# Fitting a minibinder to a bacterial transcriptional regulator

The surface this binder covers runs from the target's helices across neighbouring strands to a loop, mixing charged side chains with nonpolar patches. The target is a transcriptional regulator from the Telluria group, and the binder is a 63-residue miniprotein with two helices.

Target sequence: MPDARNYFCSIEVALDCISGKWKPAIVYRLKGGALRFTELHRQVPQASRKVLTEQLRQLEADGLVVRIALDDEVPRGVCYDLTAVAQGLLPALRLLHDWGIAHAQRQHLHLRLLDERADNEDAP

Starting binder: MTPKEKKLEDLLDLYIDYLYEYLYGAESIYKDDPEEARREKEETKEYLDEVIEAIEEFLRENQ

In silico complex, binder last:
């Protein structure tokens, strides 16, 4: 992230970390553990694979996502996981999610909730 | 899903990952360093080629 920038409000610092149409959804889907690219895309299918690739690399560059080489696989596999820094963001995202649901109900908005499957009790 | 079907699905998933990383990954973060973008693209291409070869071998073995 750029440093040496003036922020008016500390919330602005947090929002800059996830500025990008799909970045909050990506972080939230990774809350349950590492995912391979196509597994993540199935959970954020509205994002094109191009945009998903770009936003994953931006999250990686900002220190929120790590791309993990699976060196015991042939060919070598890859998965994506949250860093410890990004794990600290998850409670704030949960609160924003809850507020968004309530606000959408007040506004009579029709939602397509990307996180419904991640919040459901999925048995293994 | 059979083990062979799972293996192919995993290879195709990995192909998609490396393909999109090759096409769009480095350019998204190395805009001011074209030599580093090129170097990373070449490295990603090596992994993409390994996956392509693995897919081709899988298909030959399962004809």
């Amino acid at each position: 992230m750029p440093d040496a920038r003036n922020y008016f409000c500390s919330i602005e610092v947090a929002l800059d970390c996830i500025s990008g149409k799909w970045k909050p959804a990506i972080v939230y889907r990774l809350k349950g553990g590492a995912l391979r690219f196509t597994e993540l895309h199935r959970q954020v299918p509205q994002a094109s694979r191009k945009v998903l690739t770009e936003q994953l690399r931006q999250l990686e560059a900002d220190g929120l996502v790590v791309r993990i080489a699976l060196d015991d696989e042939v060919p070598r596999g890859v998965c994506y996981d949250l860093t410890a820094v990004a794990q600290g963001l998850l409670p704030a995202l949960r609160l924003l999610h809850d507020w968004g649901i309530a606000h959408a109900q007040r506004q009579h908005l029709h939602l397509r909730l990307l996180d419904e499957r991640a919040d459901n009790e999925d048995a293994p | 899903m059979t083990p062979k079907e799972k293996k192919l699905e995993d290879l195709l998933d990995l192909y998609i990952d490396y393909l999109y990383e090759y096409l769009y990954g480095a350019e998204s973060i190395y805009k001011d360093d074209p030599e580093e973008a090129r170097r990373e693209k070449e490295e990603t291409k090596e992994y993409l080629d390994e996956v392509i070869e693995a897919i081709e071998e899988f298909l030959r073995e399962n004809q």

Every structure and binding outcome here comes from computer prediction, not experiment. Each round modifies the baseline, meaning the best design so far. Replaced residues always belong to the binder, and the partners they touch belong to the target.

## Round 1

Leucine goes in place of Ala54, a second-helix residue resting on the target's loop at Pro75. Does this weaken predicted binding?

Result: Yes, it is weaker. Leucine still meets Pro75, but the binder's Val51 loses that contact and its Tyr18 loses a hydrogen bond. The extra bulk may nudge the loop away.

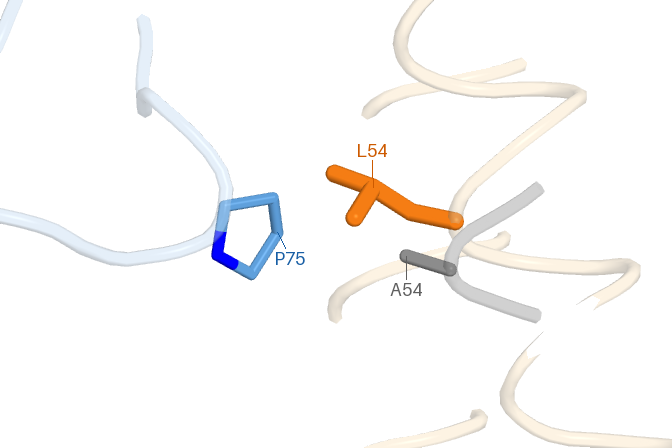
Leucine in place of Ala54 beside Pro75, with the old side chain gray, the new one orange and target residues blue. The close-ups each come from a single predicted structure, whose polar contacts are dashed; the text counts only contacts that most of the models share.

## Round 2

Tyrosine goes in place of Leu11 and methionine in place of Val51, both Pro75 contacts. Phenylalanine replaces Tyr18, which touches Val78 and hydrogen-bonds to Arg76's backbone. Would this hurt the modelled grip?

Result: Yes, severely, and no reliable binding arrangement emerges. Crowding at Pro75 or the missing hydroxyl could be responsible.

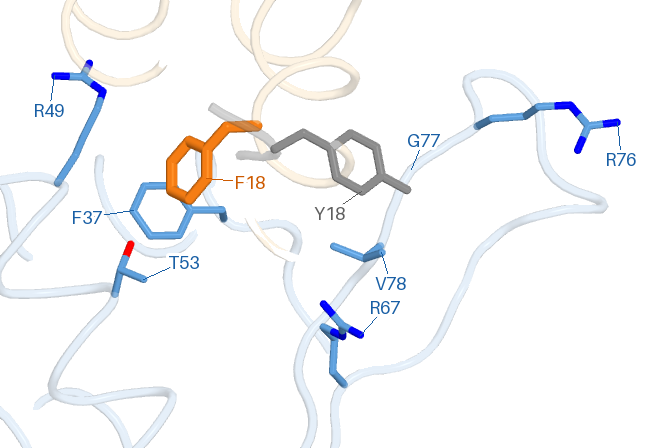
Phenylalanine in place of Tyr18, with target Arg76, Gly77 and Val78.

## Round 3

Aspartate goes in place of first-helix Glu21, which salt-bridges to Arg57. Alanine replaces Val51 at Pro75, and isoleucine replaces Leu19, which has no steady partner. Is this a poorer predicted binder than the baseline?

Result: No, a better one, and it becomes the baseline. Asp21 pairs with both Arg57 and Arg67, while Ala51 only grazes Pro75. The shorter acid may sit better between the arginines, though the three replacements share the credit.

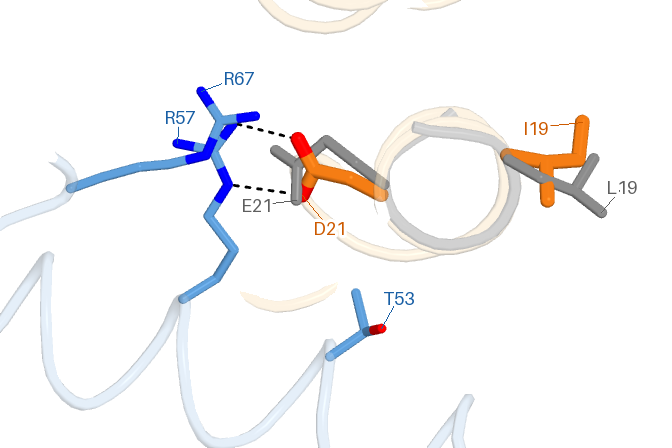
Aspartate in place of Glu21 and isoleucine in place of Leu19, with target Thr53, Arg57 and Arg67.

## Round 4

Leucine goes in place of both Tyr18, hydrogen-bonded to the backbone of Arg76 and Val78, and Tyr24, which lies against Lys50. Threonine replaces Tyr47, which covers Arg76 and Val78. Does this weaken predicted binding?

Result: Yes, drastically, leaving the binder without a dependable placement. Removing three rings at once probably sacrifices too much packing and hydrogen bonding.

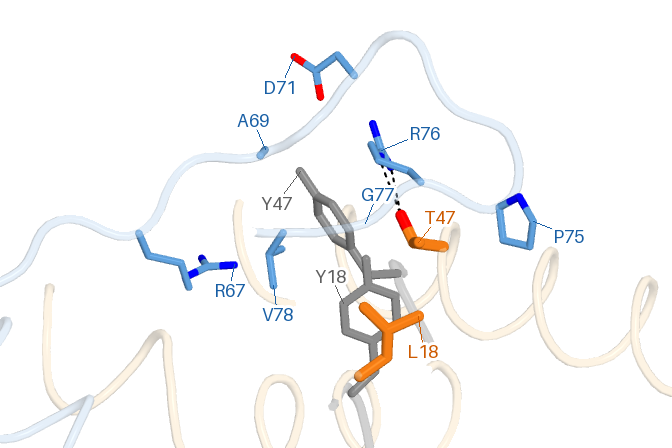
Threonine in place of Tyr47 and leucine in place of Tyr18, with target Arg76 and Val78.

## Round 5

Methionine goes in place of Gly25, where the first helix brushes Thr53 and Arg57. Would this hurt the modelled grip?

Result: Yes, greatly, and no convincing complex forms. Glycine probably permits a close approach that a long side chain blocks.

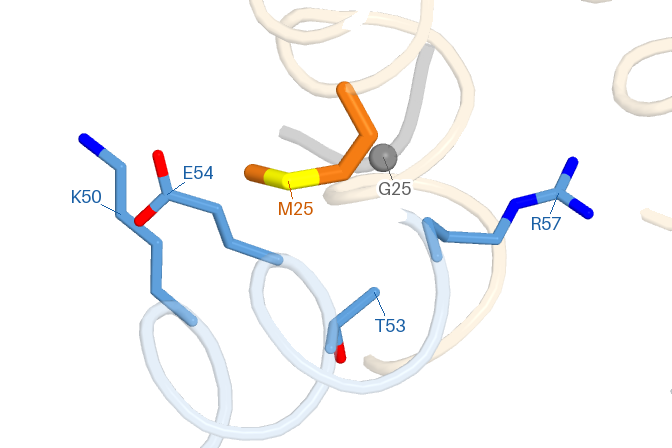
Methionine in place of Gly25, with target Thr53, Glu54 and Arg57.

## Round 6

Lysine goes in place of second-helix Glu40, a salt-bridge partner of Arg57. Is this a poorer predicted binder than the baseline?

Result: Yes, far poorer. Lys40 finds no lasting partner. Reversing the charge removes an attraction and likely adds repulsion from the target's arginines.

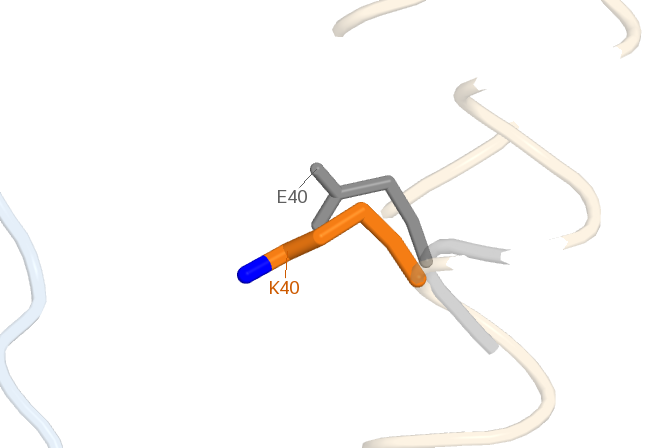
Lysine in place of Glu40, with the old binder overlaid on the new pose and no target residue near enough to draw.

## Round 7

Along the first helix, tryptophan goes in place of Asp17, which touches Phe37 and hydrogen-bonds to Tyr80. Leucine replaces Tyr20, lying against Arg49 and Lys50, and serine replaces Gly25 near Thr53. Does this weaken predicted binding?

Result: Yes, sharply, with no trustworthy pose. Tryptophan may overfill a small polar site, but any of the three could contribute.

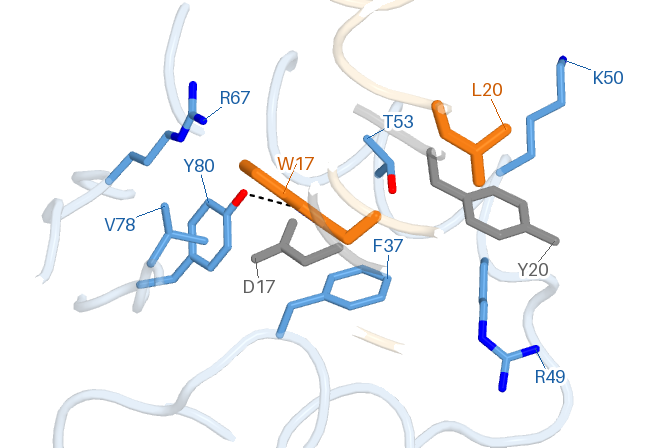
Tryptophan in place of Asp17 and leucine in place of Tyr20, with target Phe37, Arg49 and Tyr80.

## Round 8

Serine goes in place of Leu14, a first-helix contact with Pro75. Would this hurt the modelled grip?

Result: No, it should hold about steady, and the baseline stays. Serine only skims the loop, while the binder's Asp10 and Asp13 pick up Arg36. These contacts may offset the lost packing.

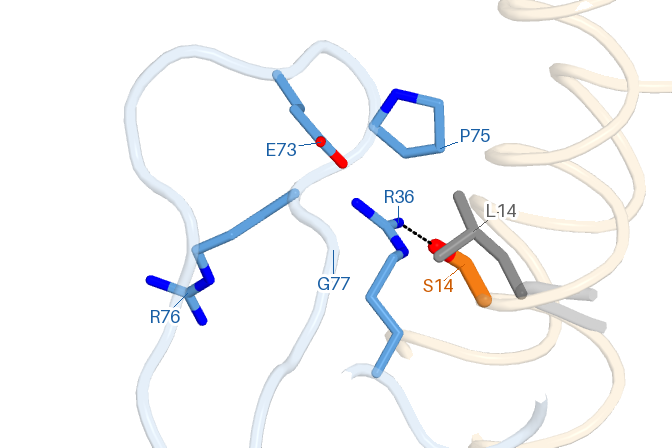
Serine in place of Leu14, with target Arg36, Glu73 and Pro75.

## Round 9

Histidine goes in place of Tyr18, which bonds to the backbone of Arg76 and Val78. Lysine replaces Arg60, which has no steady partner. Is this a poorer predicted binder than the baseline?

Result: No, a better one, and both replacements carry forward. His18 keeps the Arg76 bond and nestles against Gly77 and Val78, while the binder's Asp17 shifts its hydrogen bonding from Tyr80 to Thr38. A smaller polar ring may seat the helix better, though Lys60, still making no steady contact, could also matter.

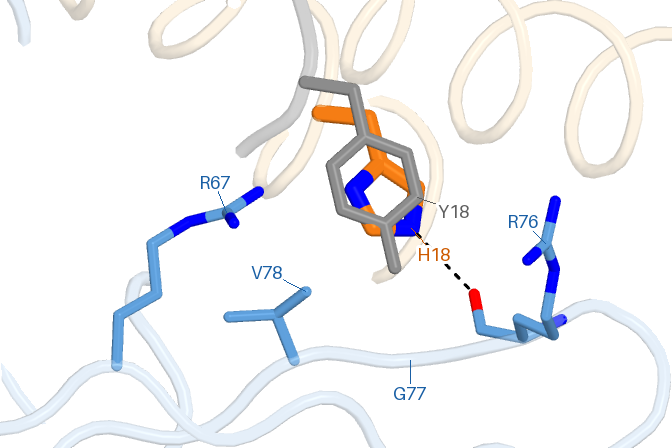
Histidine in place of Tyr18, with target Arg76, Gly77 and Val78.

## Round 10

Aspartate goes in place of second-helix Glu46, which salt-bridges to Arg76. Does this weaken predicted binding?

Result: No, it strengthens it, giving a new baseline. Asp46 hardly reaches Arg76 and no new contact appears, so the contacts do not explain the gain.

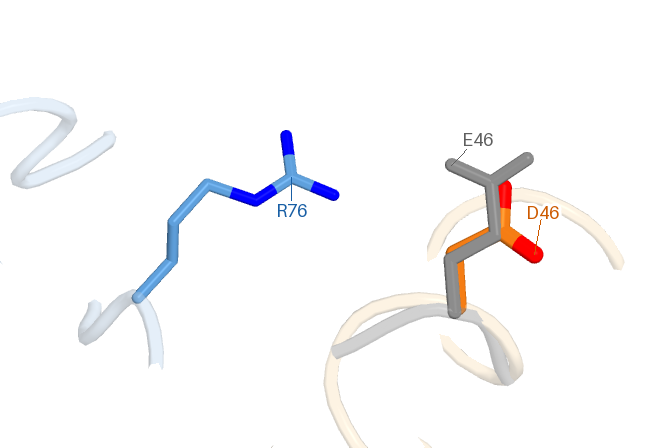
Aspartate in place of Glu46, with target Arg76.

## Round 11

In the first helix, glutamate goes in place of Asp13, which touches Thr38 and pairs with Arg42. Lysine replaces Leu14 at Pro75, and arginine replaces Ser28 at Glu54. Would this hurt the modelled grip?

Result: Yes, it would loosen it. Glu13 keeps both partners, and Lys14 and Arg28 form salt bridges with Glu73 and Glu54. However, they also approach the target's Arg36 and Lys50, where repulsion may outweigh the benefit.

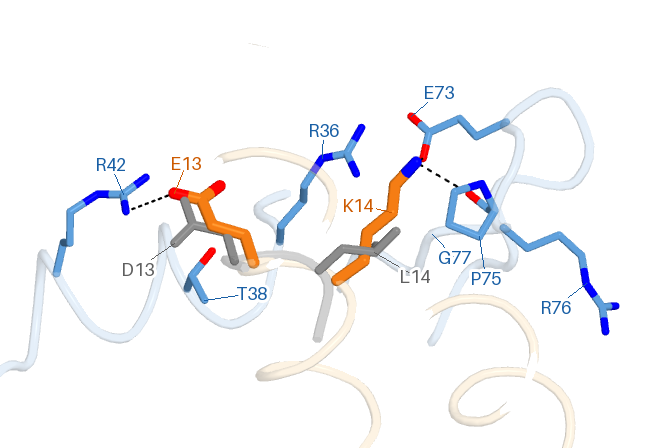
Lysine in place of Leu14 and glutamate in place of Asp13, with target Arg36, Arg42 and Glu73.

## Round 12

Glutamate again goes in place of Asp13, beside Thr38 and Arg42. Asparagine replaces Ile29, which rests on Arg57, Glu60 and Ala61, and arginine replaces Glu50, which pairs with Arg76. Is this a poorer predicted binder than the baseline?

Result: Yes, a poorer one. Glu13 holds its contacts, but Asn29 merely brushes Gln58 and Arg50 abandons Arg76. Lost nonpolar packing and reversed charge are both plausible causes.

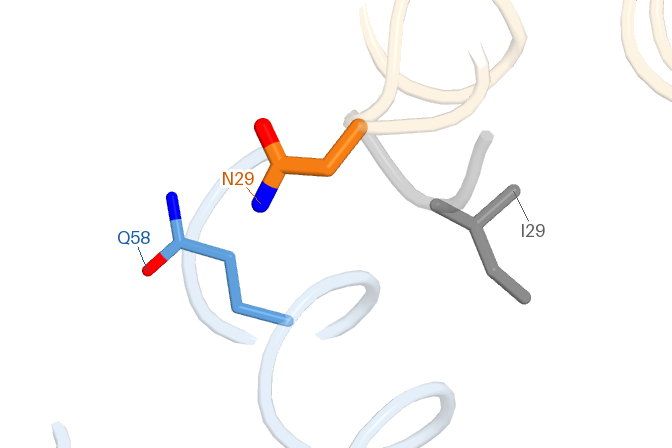
Asparagine in place of Ile29 near target Gln58, with the old binder overlaid on the new pose.

## Round 13

Glutamate goes in place of second-helix Tyr47, which covers Arg76 and Val78. Does this weaken predicted binding?

Result: Yes, by a lot. Glu47 gains a salt bridge to Arg67 but gives up the ring's packing, and the binder's Leu11 slips off Pro75. Here a broad side chain seems worth more than another charge pair.

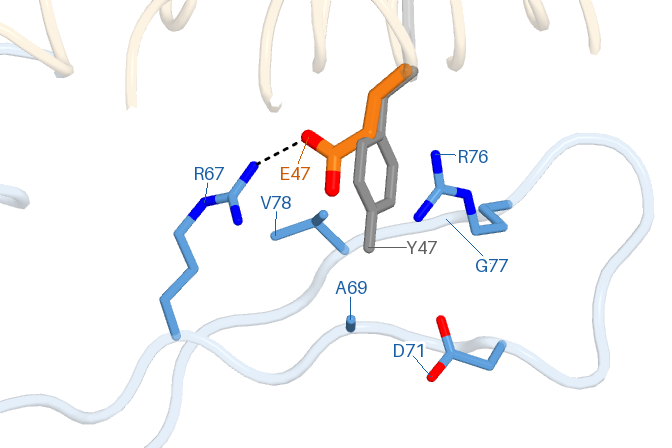
Glutamate in place of Tyr47, with target Arg67, Arg76 and Val78.

## Round 14

Asparagine goes in place of Asp17, which touches Phe37 and hydrogen-bonds to Thr38. Leucine replaces Glu40, which pairs with Arg57 and Arg67. Would this hurt the modelled grip?

Result: Yes, badly. Asn17 trades Thr38 for Tyr80, and Leu40 touches Arg57 but cannot form salt bridges. Losing two acids against this arginine-rich surface is the likely cost.

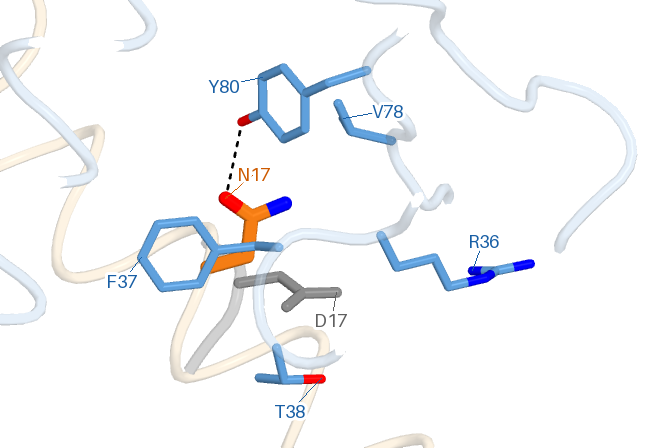
Asparagine in place of Asp17, with target Phe37, Thr38 and Tyr80.

## Round 15

Threonine goes in place of Ser28, which touches Glu54, and alanine in place of Tyr47, over Arg76 and Val78. Is this a poorer predicted binder than the baseline?

Result: Yes, poorer. Thr28 adds contacts with Arg57 and Gln58, while Ala47 keeps Arg76 but loses Val78. The missing ring is a likely cause, although it is not tested alone here.

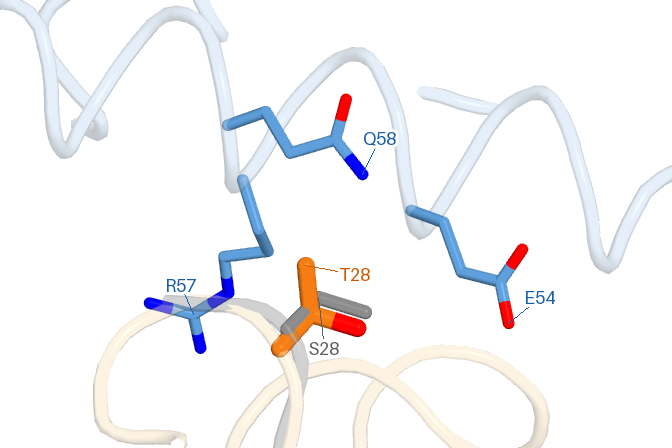
Threonine in place of Ser28, with target Glu54, Arg57 and Gln58.

## Round 16

Isoleucine goes in place of Asp32, which sits in the binder's connecting loop and grazes Met1. Does this weaken predicted binding?

Result: Yes, it is weaker. Ile32 only brushes Ala61, and the binder's Ile29 loses its hold on Arg57, Glu60 and Ala61. The replacement may reshape the turn and displace that neighbour.

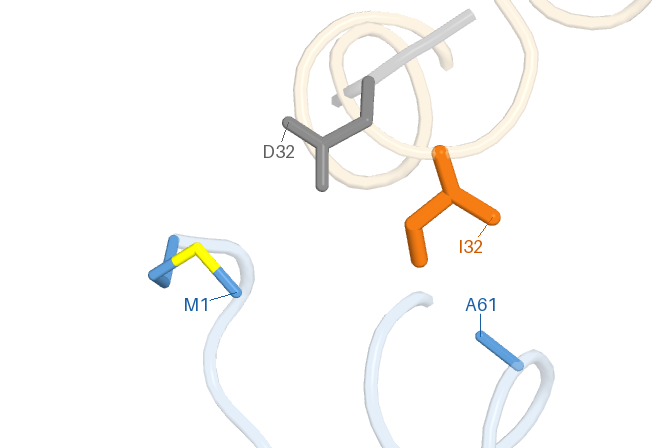
Isoleucine in place of Asp32, with target Met1 and Ala61.

## Round 17

Tryptophan goes in place of Asp21, partner to Arg57 and Arg67, and methionine in place of Ile29, which rests on Arg57, Glu60 and Ala61. Would this hurt the modelled grip?

Result: Yes, heavily, and the binder's position becomes uncertain. A bulky neutral ring probably suits the arginine pair poorly, though methionine may contribute too.

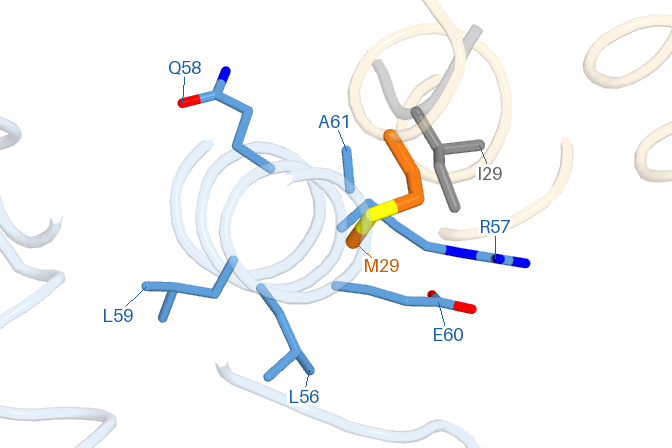
Methionine in place of Ile29, overlaid on the earlier design's pose, with target Arg57, Glu60 and Ala61.

## The best design and what the target favors

The round 10 design is best overall, carrying His18, Ile19, Asp21, Asp46, Ala51 and Lys60. It is predicted to bind far better than the starting design, with a confidently modelled interface.

Final binder: MTPKEKKLEDLLDLYIDHIYDYLYGAESIYKDDPEEARREKEETKDYLDEAIEAIEEFLKENQ

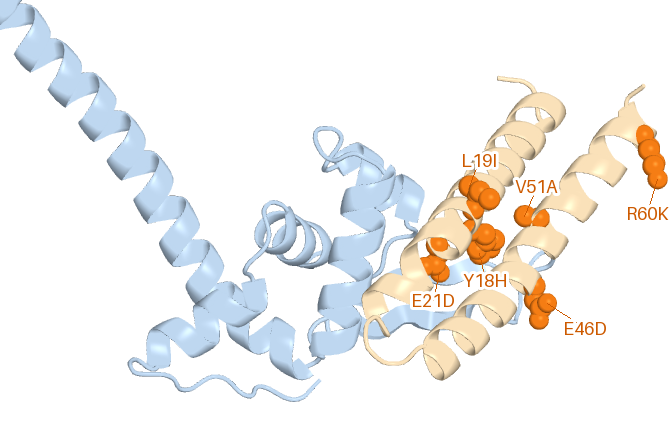
The final complex, with the target pale blue, the binder pale orange and side chains that differ from the start as orange spheres.

The predictions favor well-placed acids facing the target's arginines. The binder's Asp21 and Glu40 share Arg57 and Arg67, its Asp13 meets Arg42, and its Glu50 meets Arg76. Its Asp17 adds hydrogen bonds to Thr38.

They also favor a small polar ring at binder position 18 to bond with the target's loop backbone, tyrosine at 47 to cover Arg76 and Val78, and isoleucine at 29 against the target's helix. The binder's Leu11, Leu14 and Ala54 surround Pro75, although position 14 tolerates serine.

The modelled results argue against added bulk at binder positions 25 and 54, a positive charge at 40 and isoleucine at 32. Above all, avoid trading established packing for an extra salt bridge, or placing a new positive charge beside one the target already has.